Scientist: How does an antibody grip a surface that mixes acids, bases and exposed rings? The target is a TusA-related sulfurtransferase from Bacillales.

Its sequence: MQGARKEGNKAIIDVRERILNGEHPRNEIFDYVKEAPVGTIFEIHLPRRGQPIITGLESFGMNVIVDDMGPGHFRLTSVKLAEINASQTAESSNTKC

The starting antibody Fv: VH: QVQLVQSGAEVKKPGASVKVSCKASGYTFTVSENHWVRQAPGQGLEWMGYIDTDDDYAEYNQKFKDRVTMTRDTSTSTVYMELSSLRSEDTAVYYCARVDYNEDLRAYWGQGTLVTVSS VL: DVVMTQSPLSLPVTLGQPASISCRSSQSLLSSNGNSYLHWFQQRPGQSPRRLIYKASNRDSGVPDRFSGSGSGTDFTLKISRVEAEDVGVYYCSQEYKLPYTFGGGTKVEIK

Structure prediction before any mutation:
């Protein structure tokens, strides 16, 4: 993914310039997270709070820490604790309504 | 399940404005992207922009940037699209759509709102 | 803007026969993650659009398996293996890689 780099088990995803240049990499971020190994730490840098991204990660069962880093800069931090496949995992909660 | 119900058809004169509403039901309304797409009679689909319902951020197709405004009212779970300085070529069905972030769920579309611009 | 070009514009098909619709984008829709952000929509007469295929080849939930998508980058195909009466409508490709999002001009599928 353009704007992503790895430091050990940490994936740093900085899309601020891409978004300011008119790209909308939301689905690309979600695909990257879904494809990453379990145990990956994500650090996502956005030019605004990006609530749709937070909501999407939470829908994957992840907790998201949001840091306001100043004007034009938000940082999301999250950890992939399990495979993301709500419809197919044998060990997932079967009680999704 | 999210359901999107739009306001009724409108007839406008050139130069007027129209404001179309899209009411959503579902517990995640305030945290989703709401998109607007229009379709002129017998024509294809045209993306107009979106609004984040949590923080009022909106992104518009440059074609409409000076004429379109998207707003939200979280107390009624409703988003609005207002198009000003109407012309006959703005005659179209206007759809609201919510993008689903989970690949196991589908995008939700409103029923469409016909806006007719005629002298 | 990314221009999406569909062919054919009109597709009369005999019931039970296959149909194939082409879509070409003016710019690559392929991410370095291997996904192409190209989607297919169906619009039945008098109805709102419905997404059938996302990311070139993935069927949405509830979409019959007679619908399949293929392609990558700039060239994409939607196939219906056996056309049924309920498949009548207009089919659109769409890209969601670069703003503004754009649609193809549509392909009208009819039973002849």
């Amino acid at each position: 993914m353009q704007g992503a780099r790895k430091e050990g088990n940490k994936a740093i995803i900085d899309v601020r310039e891409r978004i300011l240049n008119g790209e909308h990499p939301r689905n690309e971020i979600f695909d990257y997270v879904k494809e990453a190994p379990v145990g990956t730490i994500f650090e996502i840098h956005l030019p605004r709070r990006g609530q749709p991204i937070i909501t999407g990660l939470e829908s994957f069962g992840m907790n998201v820490i949001v840091d306001d880093m100043g004007p034009g800069h938000f940082r999301l931090t999250s950890v992939k604790l399990a495979e993301i496949n709500a419809s197919q995992t044998a060990e997932s909660s079967n009680t999704k309504c | 399940q999210v359901q999107l119900v739009q306001s009724g058809a409108e007839v406008k004169k050139p130069g007027a404005s129209v404001k179309v509403s899209c009411k959503a039901s579902g517990y995640t309304f305030t945290v989703s992207e709401n998109h607007w797409v229009r379709q002129a009679p017998g024509q294809g689909l045209e993306w107009m922009g979106y609004i984040d319902t949590d923080d009022d951020y909106a992104e518009y197709n440059q074609k409409f940037k000076d004429r379109v405004t998207m707003t939200r009212d979280t107390s009624t779970s409703t988003v609005y699209m207002e198009l000003s300085s109407l012309r006959s070529e703005d005659t179209a069905v206007y759809y609201c759509a919510r993008v689903d972030y989970n690949e196991d769920l589908r995008a939700y579309w409103g029923q469409g709102t016909l806006v007719t611009v005629s002298s | 803007d990314v221009v999406m070009t569909q062919s054919p514009l009109s597709l009369p098909v005999t019931l039970g026969q296959p149909a194939s619709i082409s879509c070409r984008s003016s710019q690559s829709l392929l991410s370095s993650n291997g996904n192409s952000y190209l989607h297919w929509f169906q619009q039945r007469p008098g109805q709102s659009p419905r997404r059938l295929i996302y990311k070139a080849s993935n069927r949405d939930s509830g979409v019959p398996d007679r619908f399949s998508g293929s392609g990558s980058g700039t060239d994409f195909t939607l196939k219906i293996s056996r056309v049924e009466a309920e498949d009548v409508g207009v089919y659109y490709c769409s890209q969601e890689y670069k703003l503004p999002y754009t649609f193809g001009g549509g392909t009208k599928v009819e039973i002849k």

Colleague: Numbering is sequential along each chain, and residues without a chain label are the target's. All structures and binding effects here are model predictions, not experimental findings.

Scientist: Heavy-chain Asp52 pairs with Arg48 and touches Pro52. Light-chain Asn33 grazes Met1, Glu28, Asp31 and Glu35, while light-chain Tyr37 rests on Asn27, Glu28 and Asp31, hydrogen-bonding the last. Would mutating them to Gly, Asp and Asp, respectively, strengthen the grip?

Colleague: No, the predicted grip is far weaker, with no reliable pose. Acids facing acids probably repel, though the three effects are inseparable.

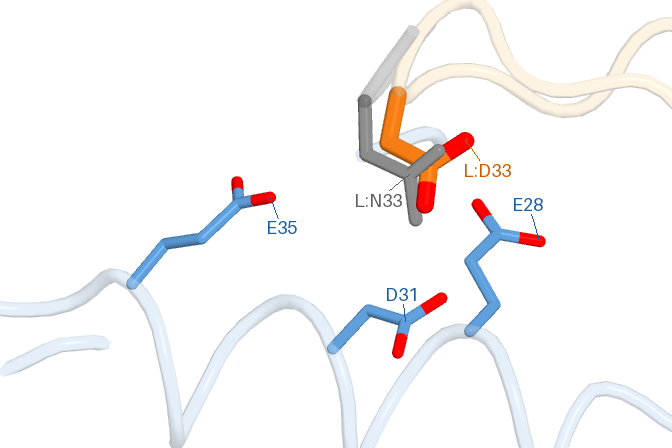
Light-chain Asn33 to Asp near Glu28, Asp31 and Glu35, with the old side chain gray, the new orange and target residues blue. The close-ups each come from a single predicted structure, whose polar contacts are dashed; the text follows the consensus of the predictions, so the two can differ.

Scientist: Heavy-chain Glu103 brushes Lys34, and light-chain Ser31 hydrogen-bonds Glu28. Does Glu103 to Tyr with Ser31 to Lys reduce the hold?

Colleague: Yes, greatly in the model, leaving the pose uncertain. Lysine suits an acid in principle, but either larger residue may crowd the interface.

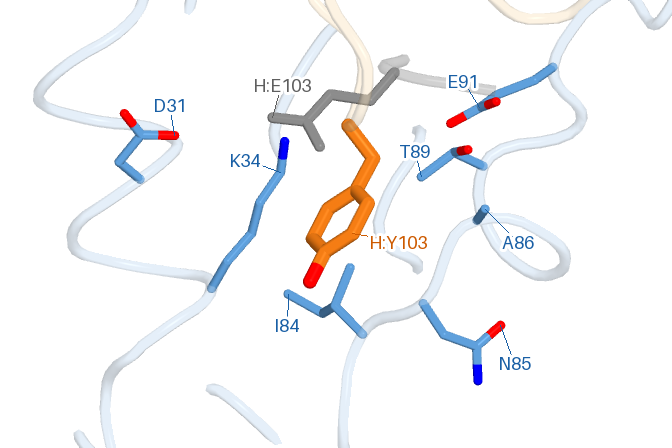
Heavy-chain Glu103 to Tyr, with target residues including Asp31 and Lys34.

Scientist: Light-chain Leu99 lies against His24 and makes a backbone hydrogen bond with Gly22. Good or bad: Leu99 to Gly?

Colleague: Very bad, by prediction, with no dependable pose. Glycine removes the packing and may loosen that backbone.

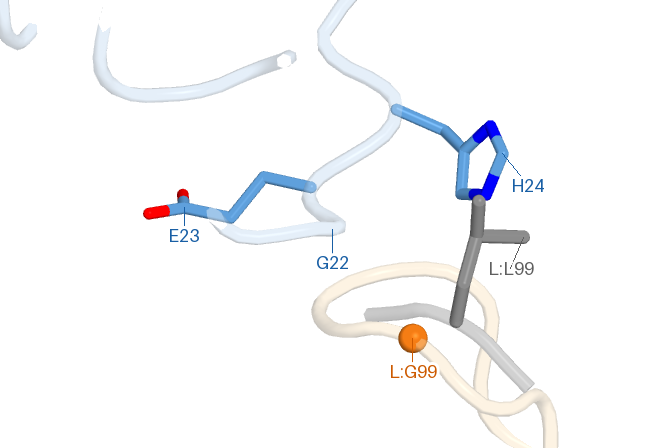
Light-chain Leu99 to Gly beside Gly22, Glu23 and His24.

Scientist: Heavy-chain Tyr57 leans on Arg48. Is Tyr57 to Lys enhancing, neutral or detrimental?

Colleague: Strongly detrimental to modelled binding, and the pose is unresolved. Replacing a ring with a positive charge beside arginine likely costs packing and adds repulsion.

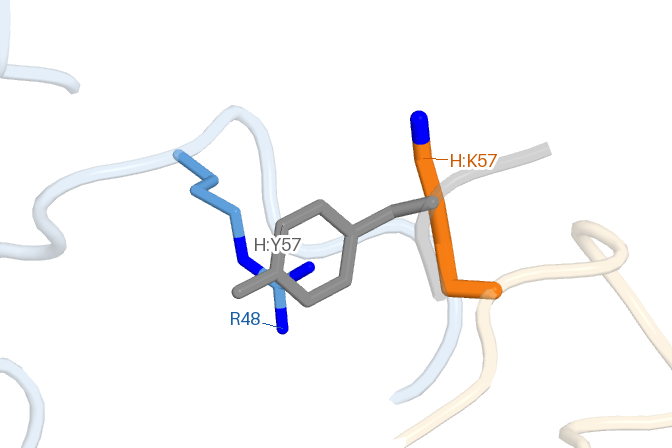
Heavy-chain Tyr57 to Lys beside Arg48.

Scientist: Heavy-chain Tyr50 contacts His24, and light-chain Tyr37 covers Asn27, Glu28 and Asp31. Would mutating both to Thr tighten binding?

Colleague: No, computed binding falls sharply, without a trustworthy pose. Threonine keeps a hydroxyl but probably lacks the reach at one or both positions.

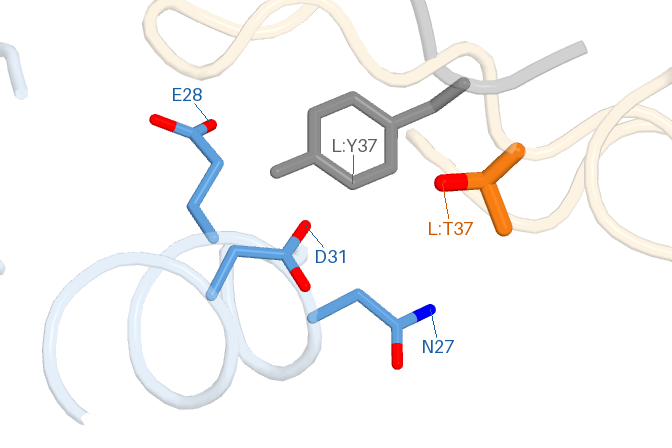
Light-chain Tyr37 to Thr near Asn27, Glu28 and Asp31.

Scientist: Take heavy-chain Tyr57 to Phe, at Arg48, with light-chain Tyr101 to Asn, where the ring meets His24. Does the hold suffer?

Colleague: Yes, it is predicted to weaken, and the pose is doubtful. Either the lost heavy-chain hydroxyl or the lost light-chain ring could be responsible.

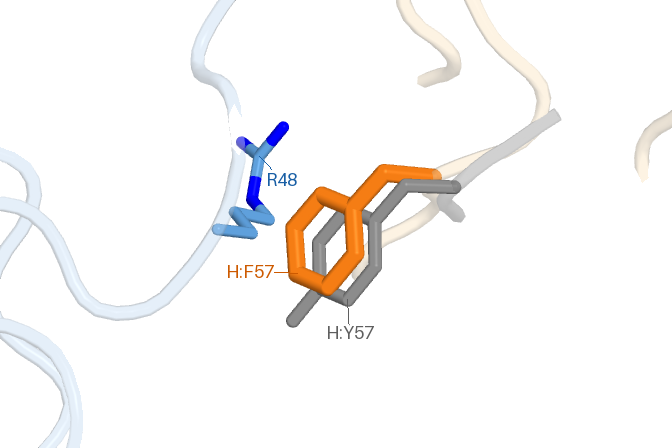
Heavy-chain Tyr57 to Phe beside Arg48, with the variant overlaid on the parent's pose.

Scientist: Heavy-chain Glu33 hydrogen-bonds His24 and pairs with Arg26. Good or bad: Glu33 to Gly, plus heavy-chain Asp52 to Asn at Arg48 and light-chain Tyr37 to Leu at Asp31?

Colleague: Very bad in the model, with no credible pose. Giving up two salt bridges and tyrosine's hydrogen bond together may be too much.

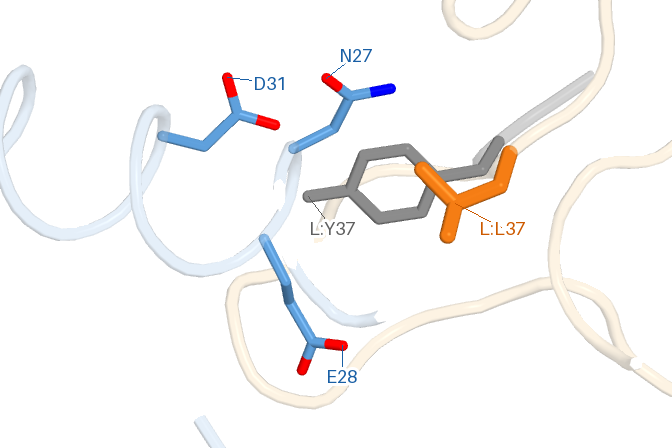
Light-chain Tyr37 to Leu near Asn27, Glu28 and Asp31, with the variant overlaid on the parent's pose.

Scientist: How would you classify heavy-chain Tyr57 to Arg, where the ring touches Arg48?

Colleague: Detrimental to predicted affinity, though less than lysine, and the pose is uncertain. Like charges presumably repel, while arginine's flat end may partly imitate the ring.

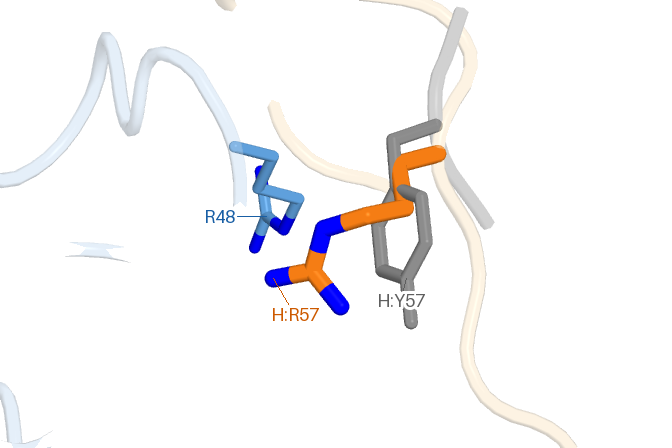
Heavy-chain Tyr57 to Arg beside Arg48, with the variant overlaid on the parent's pose.

Scientist: Heavy-chain Asp52 bridges to Arg48, and light-chain Tyr97 skims Arg18, His24 and Glu28. Would Asp52 to Leu with Tyr97 to Lys strengthen binding?

Colleague: Yes, predicted binding improves, making this the parent. The pose shifts: heavy-chain Leu52 nestles against Gln51 and Pro52, and light-chain Lys97 forms a backbone hydrogen bond with His24. Heavy-chain Tyr57 moves from Arg48 to Gln51, while heavy-chain Glu33 and Tyr50 lose contacts with His24. Nonpolar packing may outweigh the lost salt bridge, though both mutations could contribute.

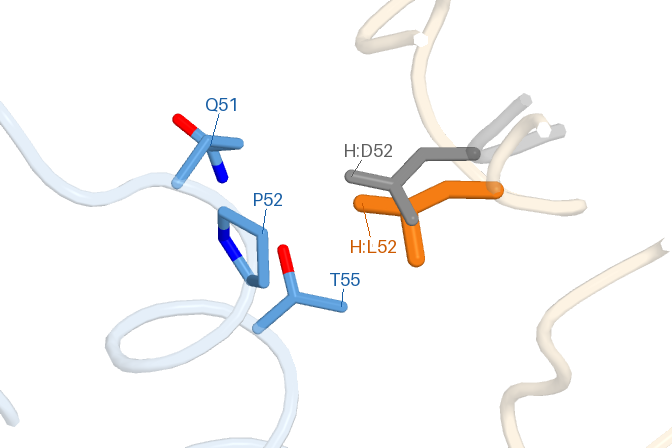
Heavy-chain Asp52 to Leu near Gln51, Pro52 and Thr55, with the old binder overlaid on the new pose.

Scientist: Now heavy-chain Val31 touches Thr55 and Ser59, heavy-chain Glu103 has a backbone bond with Ala86, and light-chain Lys98 meets Gly22. Does Val31 to Pro, Glu103 to Asn and Lys98 to Arg loosen the hold?

Colleague: No, the modelled hold is firmer, and all three carry forward. The pose shifts again. Heavy-chain Pro31 keeps valine's contacts, heavy-chain Asn103 only grazes Ser87, and light-chain Arg98 hydrogen-bonds the Asn21 backbone while touching Gly22 and Glu23. Arginine's reach or proline's stiffness may help, but neither is isolated.

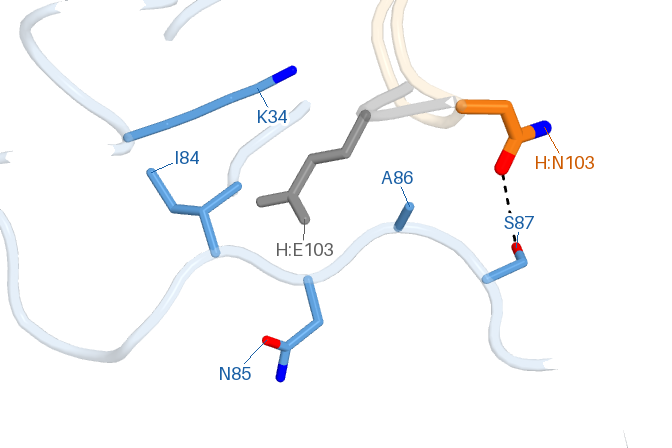
Heavy-chain Glu103 to Asn, with target residues including Lys34, Ala86 and Ser87.

Scientist: Heavy-chain Leu52 sits against Gln51 in this parent. Good or bad: Leu52 back to Asp?

Colleague: Very bad for predicted binding. Aspartate hydrogen-bonds Thr55 without regaining Arg48, and light-chain Ser31 loses its bond to Glu28. In this pose, the spot seems to favor nonpolar packing over charge.

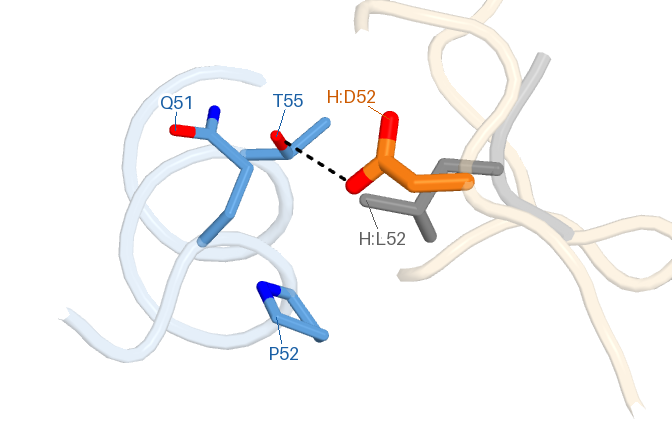
Heavy-chain Leu52 to Asp near Gln51, Pro52 and Thr55.

Scientist: Heavy-chain Glu33 lies along Arg26 in a salt bridge. Is Glu33 to Asp enhancing, neutral or detrimental?

Colleague: Neutral in the model, so the parent stays. The bridge survives a shifted pose. Heavy-chain Tyr50 gains a hydrogen bond to Arg26, but heavy-chain Tyr101 leaves Phe30. Charge apparently matters more than length.

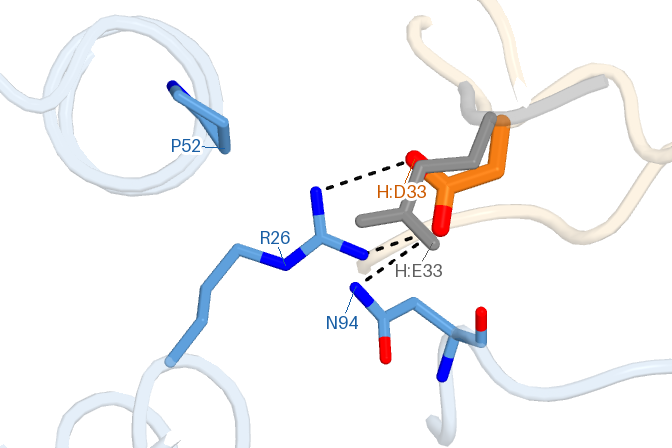
Heavy-chain Glu33 to Asp near Arg26, Pro52 and Asn94.

Scientist: Light-chain Tyr101 rests on His24. Would Tyr101 to Phe improve the grip?

Colleague: Yes, the computed grip strengthens, and this becomes the parent. The ring now touches both His24 and Arg26. Dropping the hydroxyl may let it settle closer without burying a polar group.

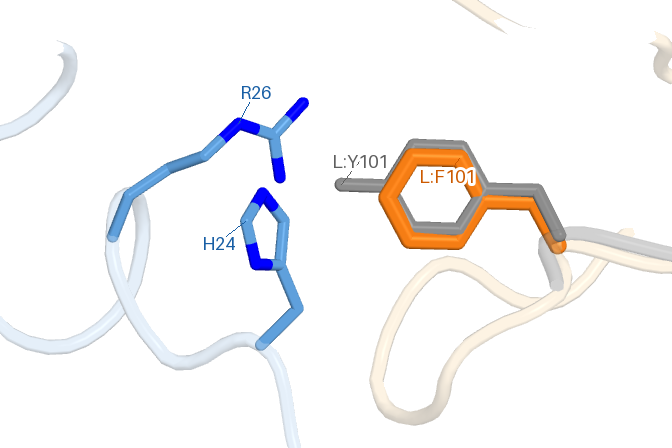
Light-chain Tyr101 to Phe beside His24 and Arg26.

Scientist: Heavy-chain Asp104 hydrogen-bonds Ser87, and light-chain Ser32 bonds to the backbone of Met1 and Gln2. Does Asp104 to Lys with Ser32 to Arg reduce the hold?

Colleague: No, the predicted hold is about the same, so neither is kept. The lysine hydrogen-bonds Asn27, while the arginine merely brushes Glu28. The original bonds may be dispensable, or their loss offset.

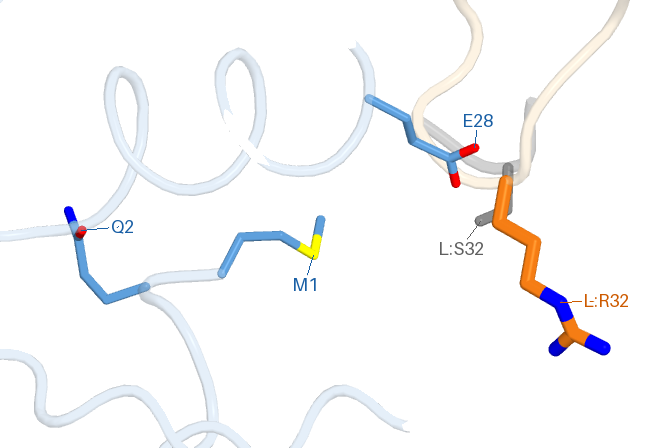
Light-chain Ser32 to Arg near Met1, Gln2 and Glu28.

Scientist: Light-chain Asn33 lightly contacts Met1, Glu28 and Asp31. Good or bad: Asn33 to Gln?

Colleague: Neither, by prediction, and the parent stands. Glutamine reaches Met1 and Tyr32 and hydrogen-bonds Glu35, but these contacts don't explain the unchanged outcome.

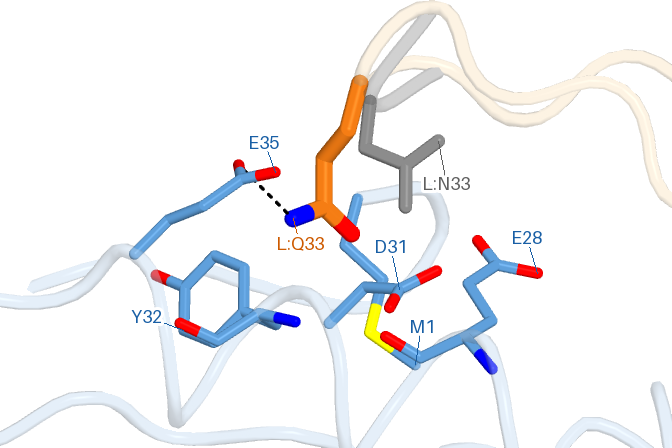
Light-chain Asn33 to Gln, with target residues including Met1, Tyr32 and Glu35.

Scientist: Which design comes out best?

Colleague: The one with heavy-chain Pro31, Leu52 and Asn103 and light-chain Lys97, Arg98 and Phe101. It has a confidently modelled interface and far better predicted binding than the start.

Its sequence: VH: QVQLVQSGAEVKKPGASVKVSCKASGYTFTPSENHWVRQAPGQGLEWMGYILTDDDYAEYNQKFKDRVTMTRDTSTSTVYMELSSLRSEDTAVYYCARVDYNNDLRAYWGQGTLVTVSS VL: DVVMTQSPLSLPVTLGQPASISCRSSQSLLSSNGNSYLHWFQQRPGQSPRRLIYKASNRDSGVPDRFSGSGSGTDFTLKISRVEAEDVGVYYCSQEKRLPFTFGGGTKVEIK

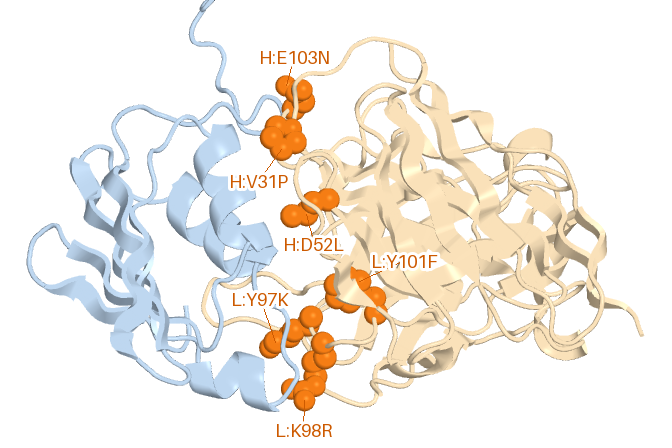
The final complex, with the target pale blue, the binder pale orange and side chains that differ from the start as orange spheres.

Scientist: What does this target want from a binder?

Colleague: The predictions favor nonpolar packing around His24, from light-chain Leu99 and Phe101, and on Gln51 and Pro52, from heavy-chain Leu52 and Tyr57. Arg26 suits an acid of either length at heavy-chain position 33.

The final model also has light-chain Lys97, Arg98 and Leu99 bonding to the target's backbone between Asn21 and His24, and heavy-chain Tyr101 covering Phe30, Thr55 and Gly56. Hydrogen-bond donors, light-chain Ser31 and Tyr37, meet Glu28 and Asp31, though their mutations only come in combinations.

The predictions argue against glycine at light-chain position 99, positive charge at heavy-chain 57 in the starting pose, and aspartate at heavy-chain 52 once the pose has shifted.